Stepwise mutation of a minibinder against a DUF1569 domain-containing protein

The target was a DUF1569 domain-containing protein.

Target sequence: MKNLFDPIVLEETRQRVLDLRPESKRQWGSMDLAQTLAHCTSGVEMAMGAIHPKRAPFPASLIGVLIKPLVFRDDKPMRRNSPSSPELFSANPTELDCIRERSRLIAAIDDFASHGPEGCSQYPHPFFGPLKPEQWAILMYKHLDHHLRQFGA

Starting binder sequence: MSASDDPVERGIREQIRFAGLTDDEVDELRPFLEELRRAQAAKDEARTIAAAERLVEEVRRIRAQ

The predicted pose of the binder on its target:
């Protein structure tokens, strides 16, 4: 499985983030680009232990534990999202916000990679519980890949 | 406010997407999510556990296709 500790995956992912523009079109979902980039940054910050949300309450925590093997199974490739009707966002209301949030995400990704496995959170994931450093790196790739595809990158 | 606005349910949907289901496939799970919500609302722990297990079994079935 791809993960952000792999230098090839890291560089590819960094470039996909850098390719995002304020005018990038949302393919699905409801968040605008700046909101999506901020959300991704928060995910990376969680992976480094800079933020540590509480465990989700029952039954969400149970579902997370039961689904965890499917998320991290090596024998299943990532599936492409099916095309869906895109929701357009307002042109240019957040151009400076998009540029700032893109820079913040790049910095967070670089921090995650530079600190490596020993910089990963020792707090449990809210849904999956305790994760090994490799699992944090896999999850961060999956999370970024999902949202990059959301905006055509 | 509908059940789809519930932060707990939204989080469950997000984690199912990490398991590799498409948005359309997650939407197919609506009856399972609704049973989970009903069991929770009834404060019926055994029913809630059973609903969670059935939800995950359906996720596994879809993933295996």

All structures and effects on binding described here were predicted by computation, and none was measured.

In step 1, the binder carrying E53A and V59L formed a predicted interaction far weaker than that of the parent (the best design so far, here the starting one). In helix 3, A53 gave up a marginal contact with target L66, and L59 only grazed target I67 and L70. Elsewhere, binder F18 lost its backbone hydrogen bond to target K142, and binder E25 its salt bridge to target R79. The small local changes did not readily explain so large a loss.

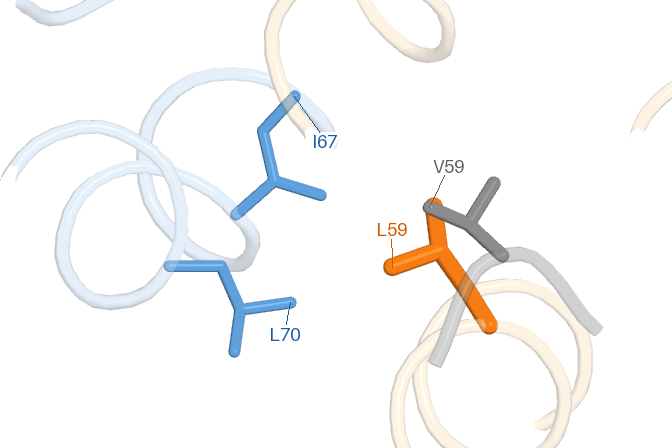
V59L near target I67 and L70, with the old side chain in gray, the new one in orange and target residues in blue. Here and below, any dashes link polar atoms that lie close in one sampled model; the discussion ignores those that don't recur across predictions.

In step 2, the F18E/A19G variant was set against the parent, and its predicted binding was far inferior. In the parent's helix 1, F18 lay against target V71, L139, K142 and H143, and A19 against target L70. The variant could not be placed reliably. A carboxylate probably suited this largely nonpolar pocket poorly, although glycine may also have loosened the helix.

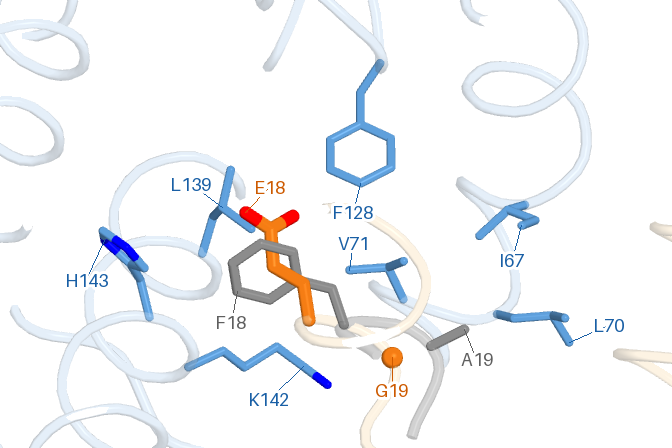
F18E and A19G overlaid on the parent's pose, with target L70, V71, L139, K142 and H143.

Step 3 introduced G11I and E25N, leaving predicted binding about level. Where G11 had only brushed target F127, I11 reached from helix 1 to target A56, P57, A60 and F127, and the binder shifted. In helix 2, N25 lost the salt bridge to target R79. A nonpolar gain may have offset an electrostatic loss, and the parent was retained.

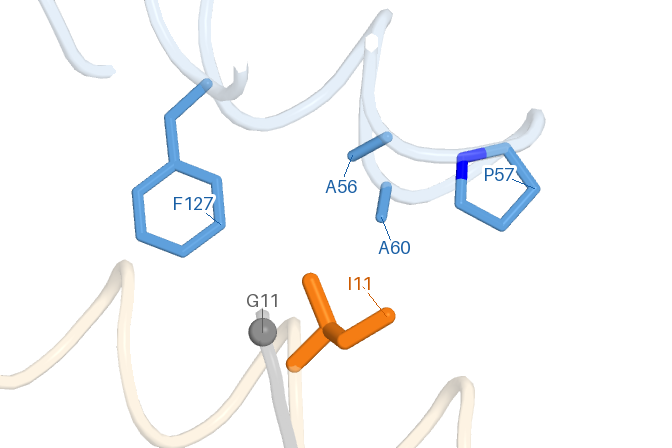
G11I with target A56, P57, A60 and F127.

Carrying F18D and A19Y in step 4, the binder was predicted to interact far more weakly than the parent. No dependable binding mode replaced the contacts of F18 with its target pocket and of A19 with target L70. Aspartate offered charge in place of a broad ring, and tyrosine may have crowded the space that alanine had occupied.

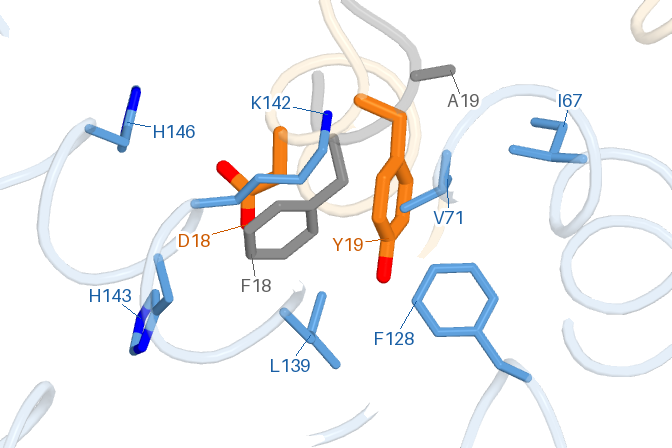
F18D and A19Y overlaid on the parent's pose, with target I67, V71, L139, K142 and H143.

In step 5, the A52Y variant proved far inferior to the parent in computed binding. The methyl group of A52, in helix 3, had fitted against target L62 and I63, whereas the variant had no well-defined position. Because this mutation came alone, it suggested that the two surfaces met too closely here to admit a large ring.

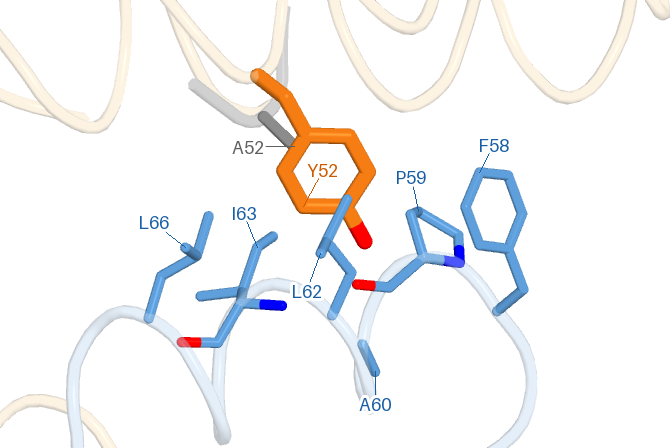
A52Y overlaid on the parent's pose, with target F58, L62, I63 and L66.

Step 6 placed Q40H on the binder, and predicted binding was essentially flat. In helix 2, histidine kept the glutamine's contact with target P59 and added target F58. Binder L36 gained target I63, while binder A19 lost target L70. The site appeared to tolerate either side chain, and the parent was kept.

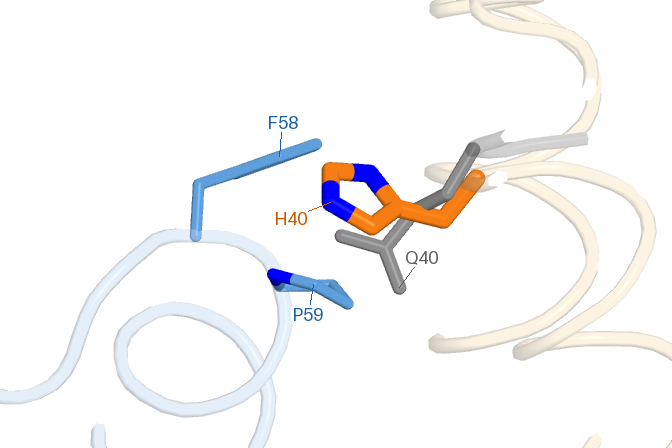
Q40H with target F58 and P59.

With Q15I, F18M and A19D in step 7, the modelled interaction was far weaker than the parent's. The original helix 1 residues had covered target F127 and F128, the pocket around L139, and L70, respectively. The variant gave no reliable complex. Losing the ring or putting a charge beside target L70 could each have contributed.

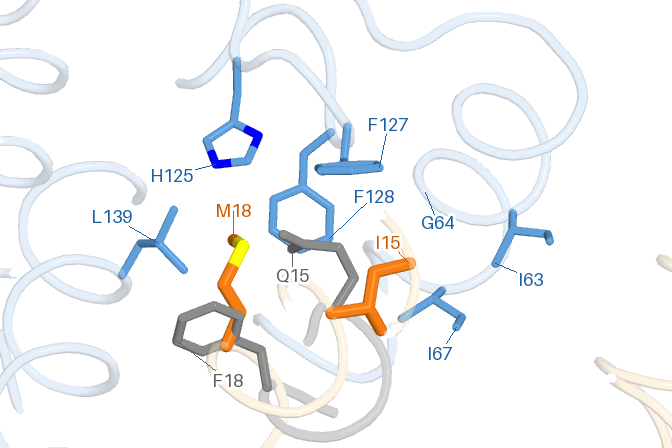
Q15I and F18M overlaid on the parent's pose, with target I67, F127, F128 and L139.

In step 8, the E25P/I49Y variant was compared with the parent, and its predicted binding was much poorer. Binder E25 had paired with target R79, and I49, in helix 3, had rested on target F58 and L62. The variant's placement was uncertain. Proline may have distorted helix 2 besides removing the charge, or tyrosine may have been too bulky.

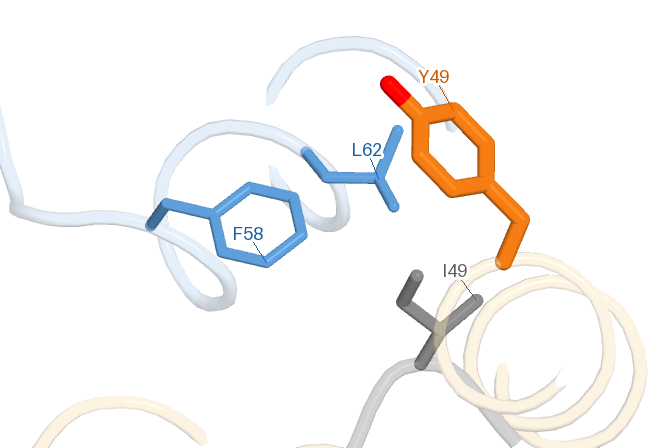
I49Y with target F58 and L62.

Step 9 introduced G11F and G20Q, and predicted binding fell. Binder F11 reached target A56, A60 and F127. In the loop after helix 1, where glycine had skimmed target R79, Q20 hydrogen-bonded to the backbone of target K76. However, binder Q15 lost target F128, A19 lost target L70, and F18 lost its hydrogen bond to target K142. The new contacts apparently came at the expense of existing ones.

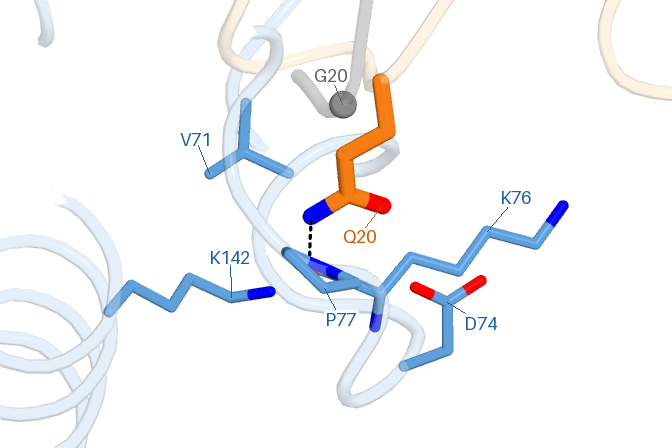
G20Q with target V71, D74, K76, P77 and K142.

Carrying Q15L in step 10, the binder formed a predicted interaction that roughly matched the parent's. Leucine preserved the contacts with target F127 and F128 and added target G64, while binder R63 approached the like-charged target K76. A nonpolar side chain of similar size seemed an adequate substitute against these rings, but it was not adopted.

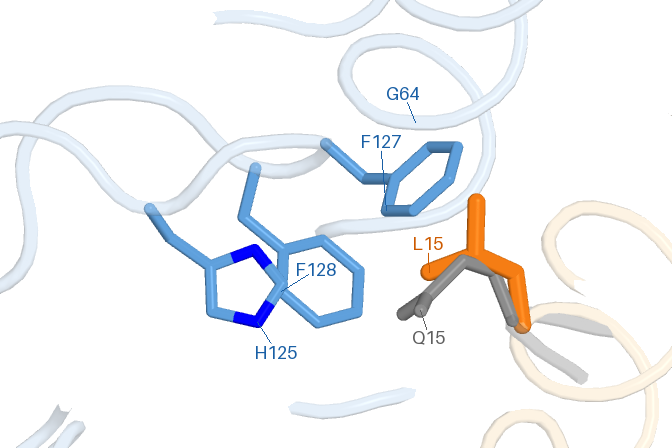
Q15L with target G64, H125, F127 and F128.

In step 11, the G11F/I12F variant was inferior to the parent in modelled binding. Binder I12, in helix 1, had sat against target A60 and I63, but both new rings met only target F127. Binder A19 and A52 also lost target L70 and L62, respectively. The added bulk may have disturbed the fit along that target helix, and the starting design remained the parent.

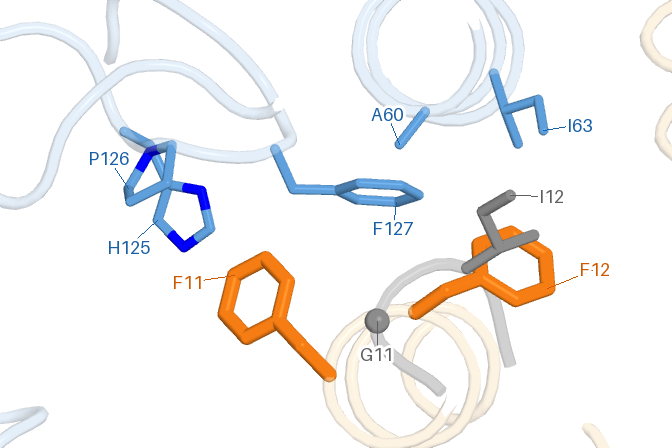
I12F and G11F with target A60, I63 and F127.

Step 12 introduced G11I and V59A, and predicted binding rose. Binder I11 engaged target A56, A60 and F127, while A59, like valine, only grazed target L70. The binder shifted, and its Q15 formed hydrogen bonds to the backbone of target A60 and F127, although F18 lost target K142 and H143. Filling the space beside glycine plausibly helped, but G11I had brought no net gain alongside E25N, and neither mutation was tested alone. This variant became the parent.

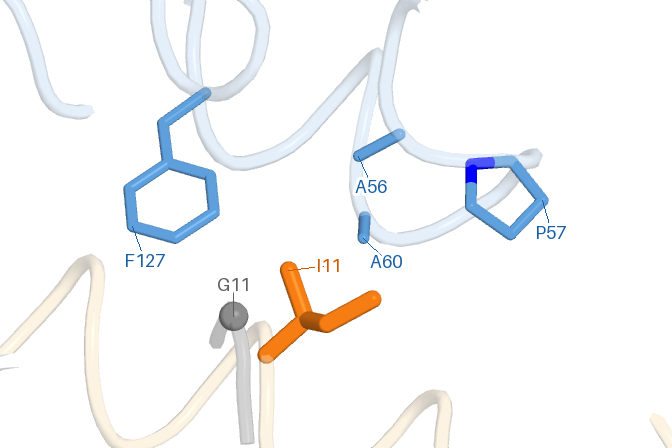
G11I with target A56, P57, A60 and F127.

With F18L, L21D and R63N in step 13, the computed interaction was far weaker than that of the new parent. Binder F18 had been lodged among target V71, M78, F127, F128 and L139, loop residue L21 had lightly touched target L70 and R79, and R63, in helix 3, had formed a salt bridge with target D74. No trustworthy arrangement emerged for the variant. Leucine may have underfilled the pocket, but the three effects could not be separated.

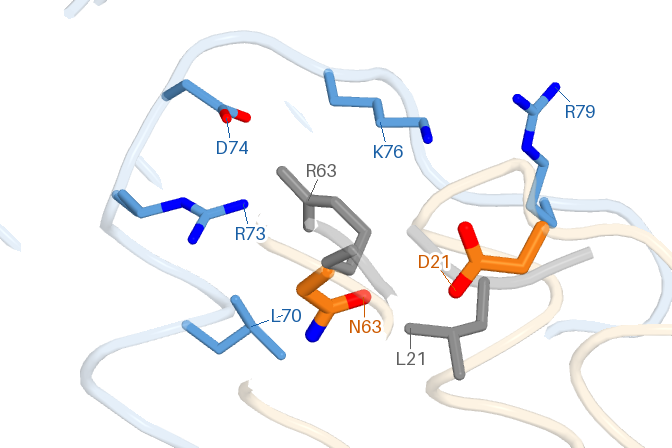
R63N and L21D overlaid on the parent's pose, with target L70, R73, D74, K76 and R79.

In step 14, the F18W variant was set against the parent, and its predicted binding was superior. Tryptophan retained the contacts with target V71, M78, F127, F128 and L139 and recovered those with target K142 and H143. Binder R17 also gained a hydrogen bond to the backbone of target R79. The larger indole probably filled the pocket more completely, and F18W was carried forward.

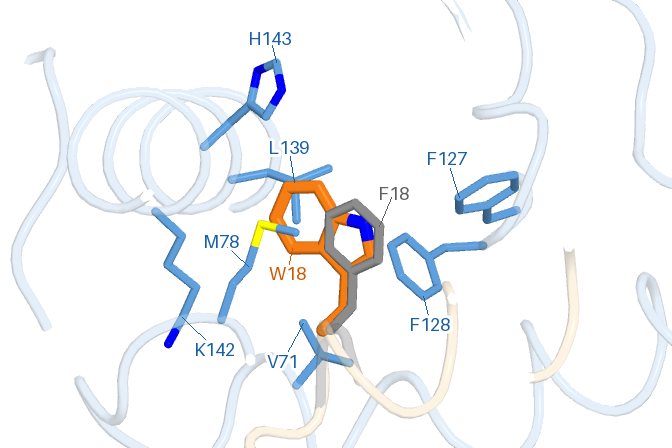
F18W with target V71, M78, F127, F128, L139, K142 and H143.

Step 15 combined Q15N, E45R and E53L, with predicted binding about unchanged. The shorter N15 still touched target F127 but lost the hydrogen bonds to the target backbone. In helix 3, L53 settled against target L66, which glutamate had only brushed, and position 45 made no lasting contact before or after. Added packing may have balanced the lost bonds. The parent was retained.

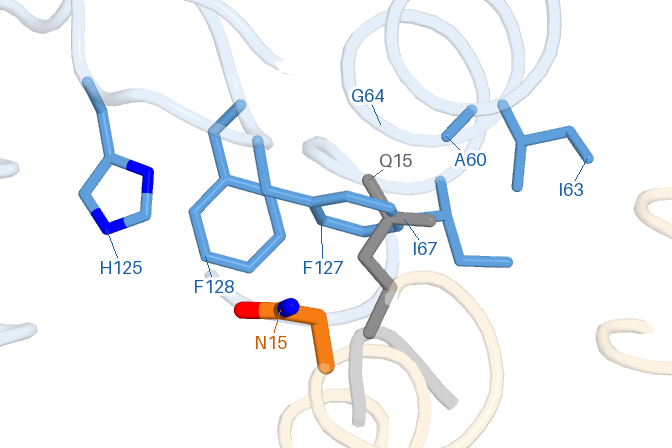
Q15N with target A60, I63, F127 and F128.

Carrying E14V and Q15E in step 16, the binder had a far weaker predicted interaction than the parent. Both original helix 1 residues had lain against target F127, and Q15 had hydrogen-bonded to the backbone of target A60 and F127. The variant could not be positioned with confidence. Glutamate lacks the amide's hydrogen-bond donor and is costly to bury, a plausible cause given that uncharged leucine and asparagine had been tolerated, though E14V may have contributed.

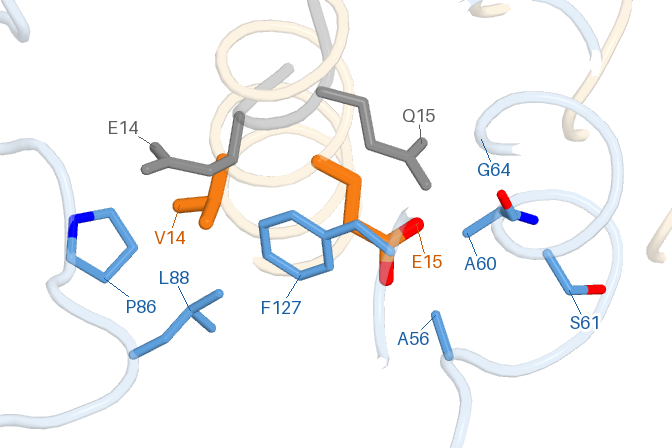
Q15E and E14V overlaid on the parent's pose, with target A60, G64, P86 and F127.

In step 17, the T22D/Q40H/I49T variant surpassed the parent in computed binding. Loop residue D22, like threonine, scarcely reached target R79. Binder H40 added target F58 to its contact with P59, while T49 released target F58 and kept L62. Binder E14 gained target M78, and Q15 and L36 gained target I63. The smaller T49 may have complemented H40, which had been neutral alone in the starting design, but no single mutation could be credited. All three were carried forward.

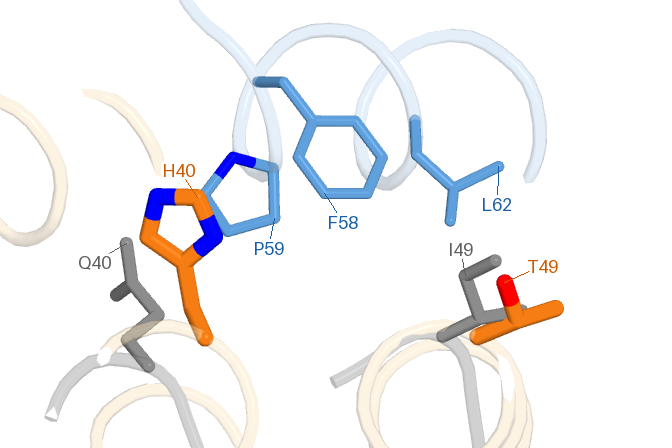
Q40H and I49T with target F58, P59 and L62.

Step 18 introduced W18G, L36M and R63E, and predicted binding dropped sharply. Binder G18 made only glancing contacts in place of the indole's extensive packing, and E14 lost target M78 and F127. In helix 2, M36 kept target P59 and I63. Binder E63 formed salt bridges with target R73 and K76 in place of arginine's bridge to target D74. The emptied pocket probably outweighed any benefit from this charge pairing.

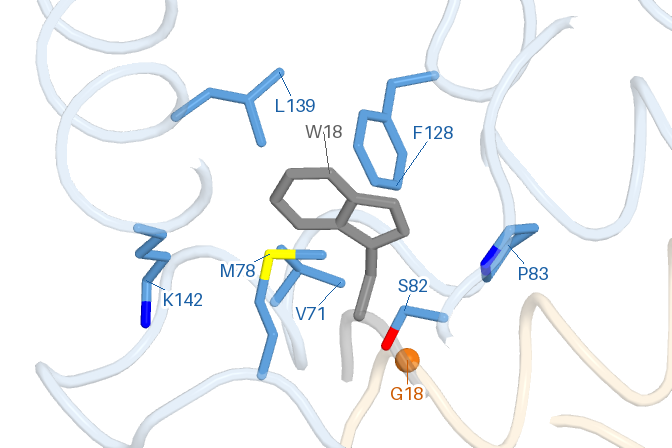
W18G with target V71, M78, S82, P83, F128 and L139.

With W18E alone in step 19, the binder formed a predicted interaction far weaker than the parent's. Of the target's pocket residues, glutamate contacted only M78. Binder I11 lost target A56, and E14 again lost target M78 and F127. A new backbone hydrogen bond from binder G20 to target R79 did not compensate, suggesting that the indole had both filled the pocket and helped seat helix 1.

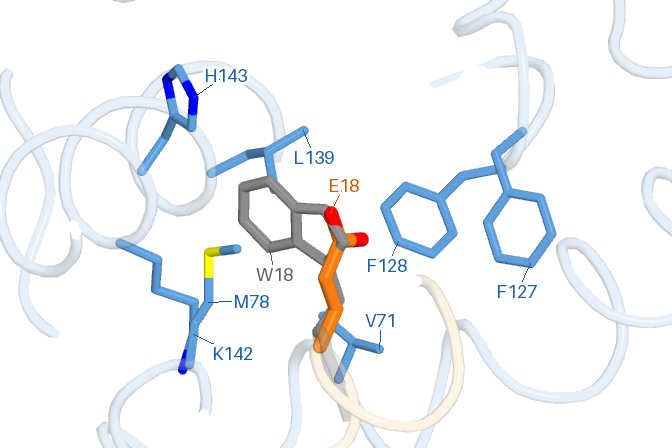
W18E with target V71, M78, F127, F128, L139, K142 and H143.

The best design overall was that of step 17, carrying G11I, F18W, T22D, Q40H, I49T and V59A. Its interface was modelled with confidence, and its predicted binding was far better than that of the starting design.

Final binder sequence: MSASDDPVERIIREQIRWAGLDDDEVDELRPFLEELRRAHAAKDEARTTAAAERLVEEARRIRAQ

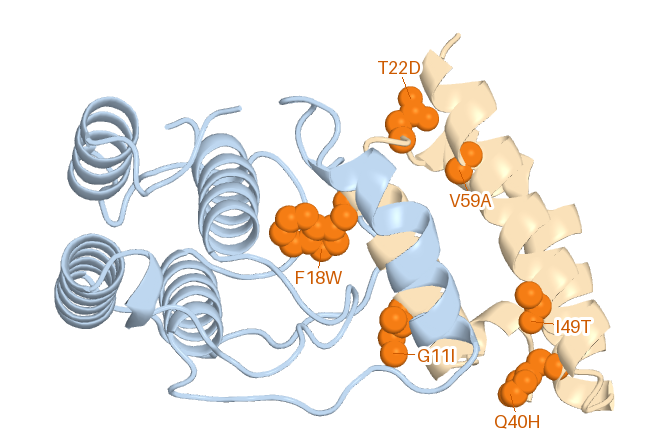
The final complex, with the target in pale blue, the binder in pale orange and side chains differing from the start as orange spheres.

Taken together, the predictions favored a large aromatic residue at binder position 18, with tryptophan the best of those tried, in the pocket formed by target V71, M78, F127, F128, L139, K142 and H143. Along helix 1, they favored isoleucines at 11 and 12 around target A60, and an uncharged residue at 15, where glutamine could bond to the target backbone. Alanine at 19 and 52, with binder L36, L55 and V56, covered the nonpolar target surface from P59 to L70, flanked by binder H40 and T49. At the edge, binder R17 bonded to the backbone of target R79, and binder R63 paired with target D74, though neither was tested alone.

The predictions most clearly disfavored glutamate at binder position 18 and tyrosine at 52. Combined mutations also argued, less directly, against other nonaromatic residues at 18, phenylalanine at 11 or 12, negative charge at 15 or 19, and proline in helix 2. Extra polar contacts at the edge did not make up for disturbed packing at the center.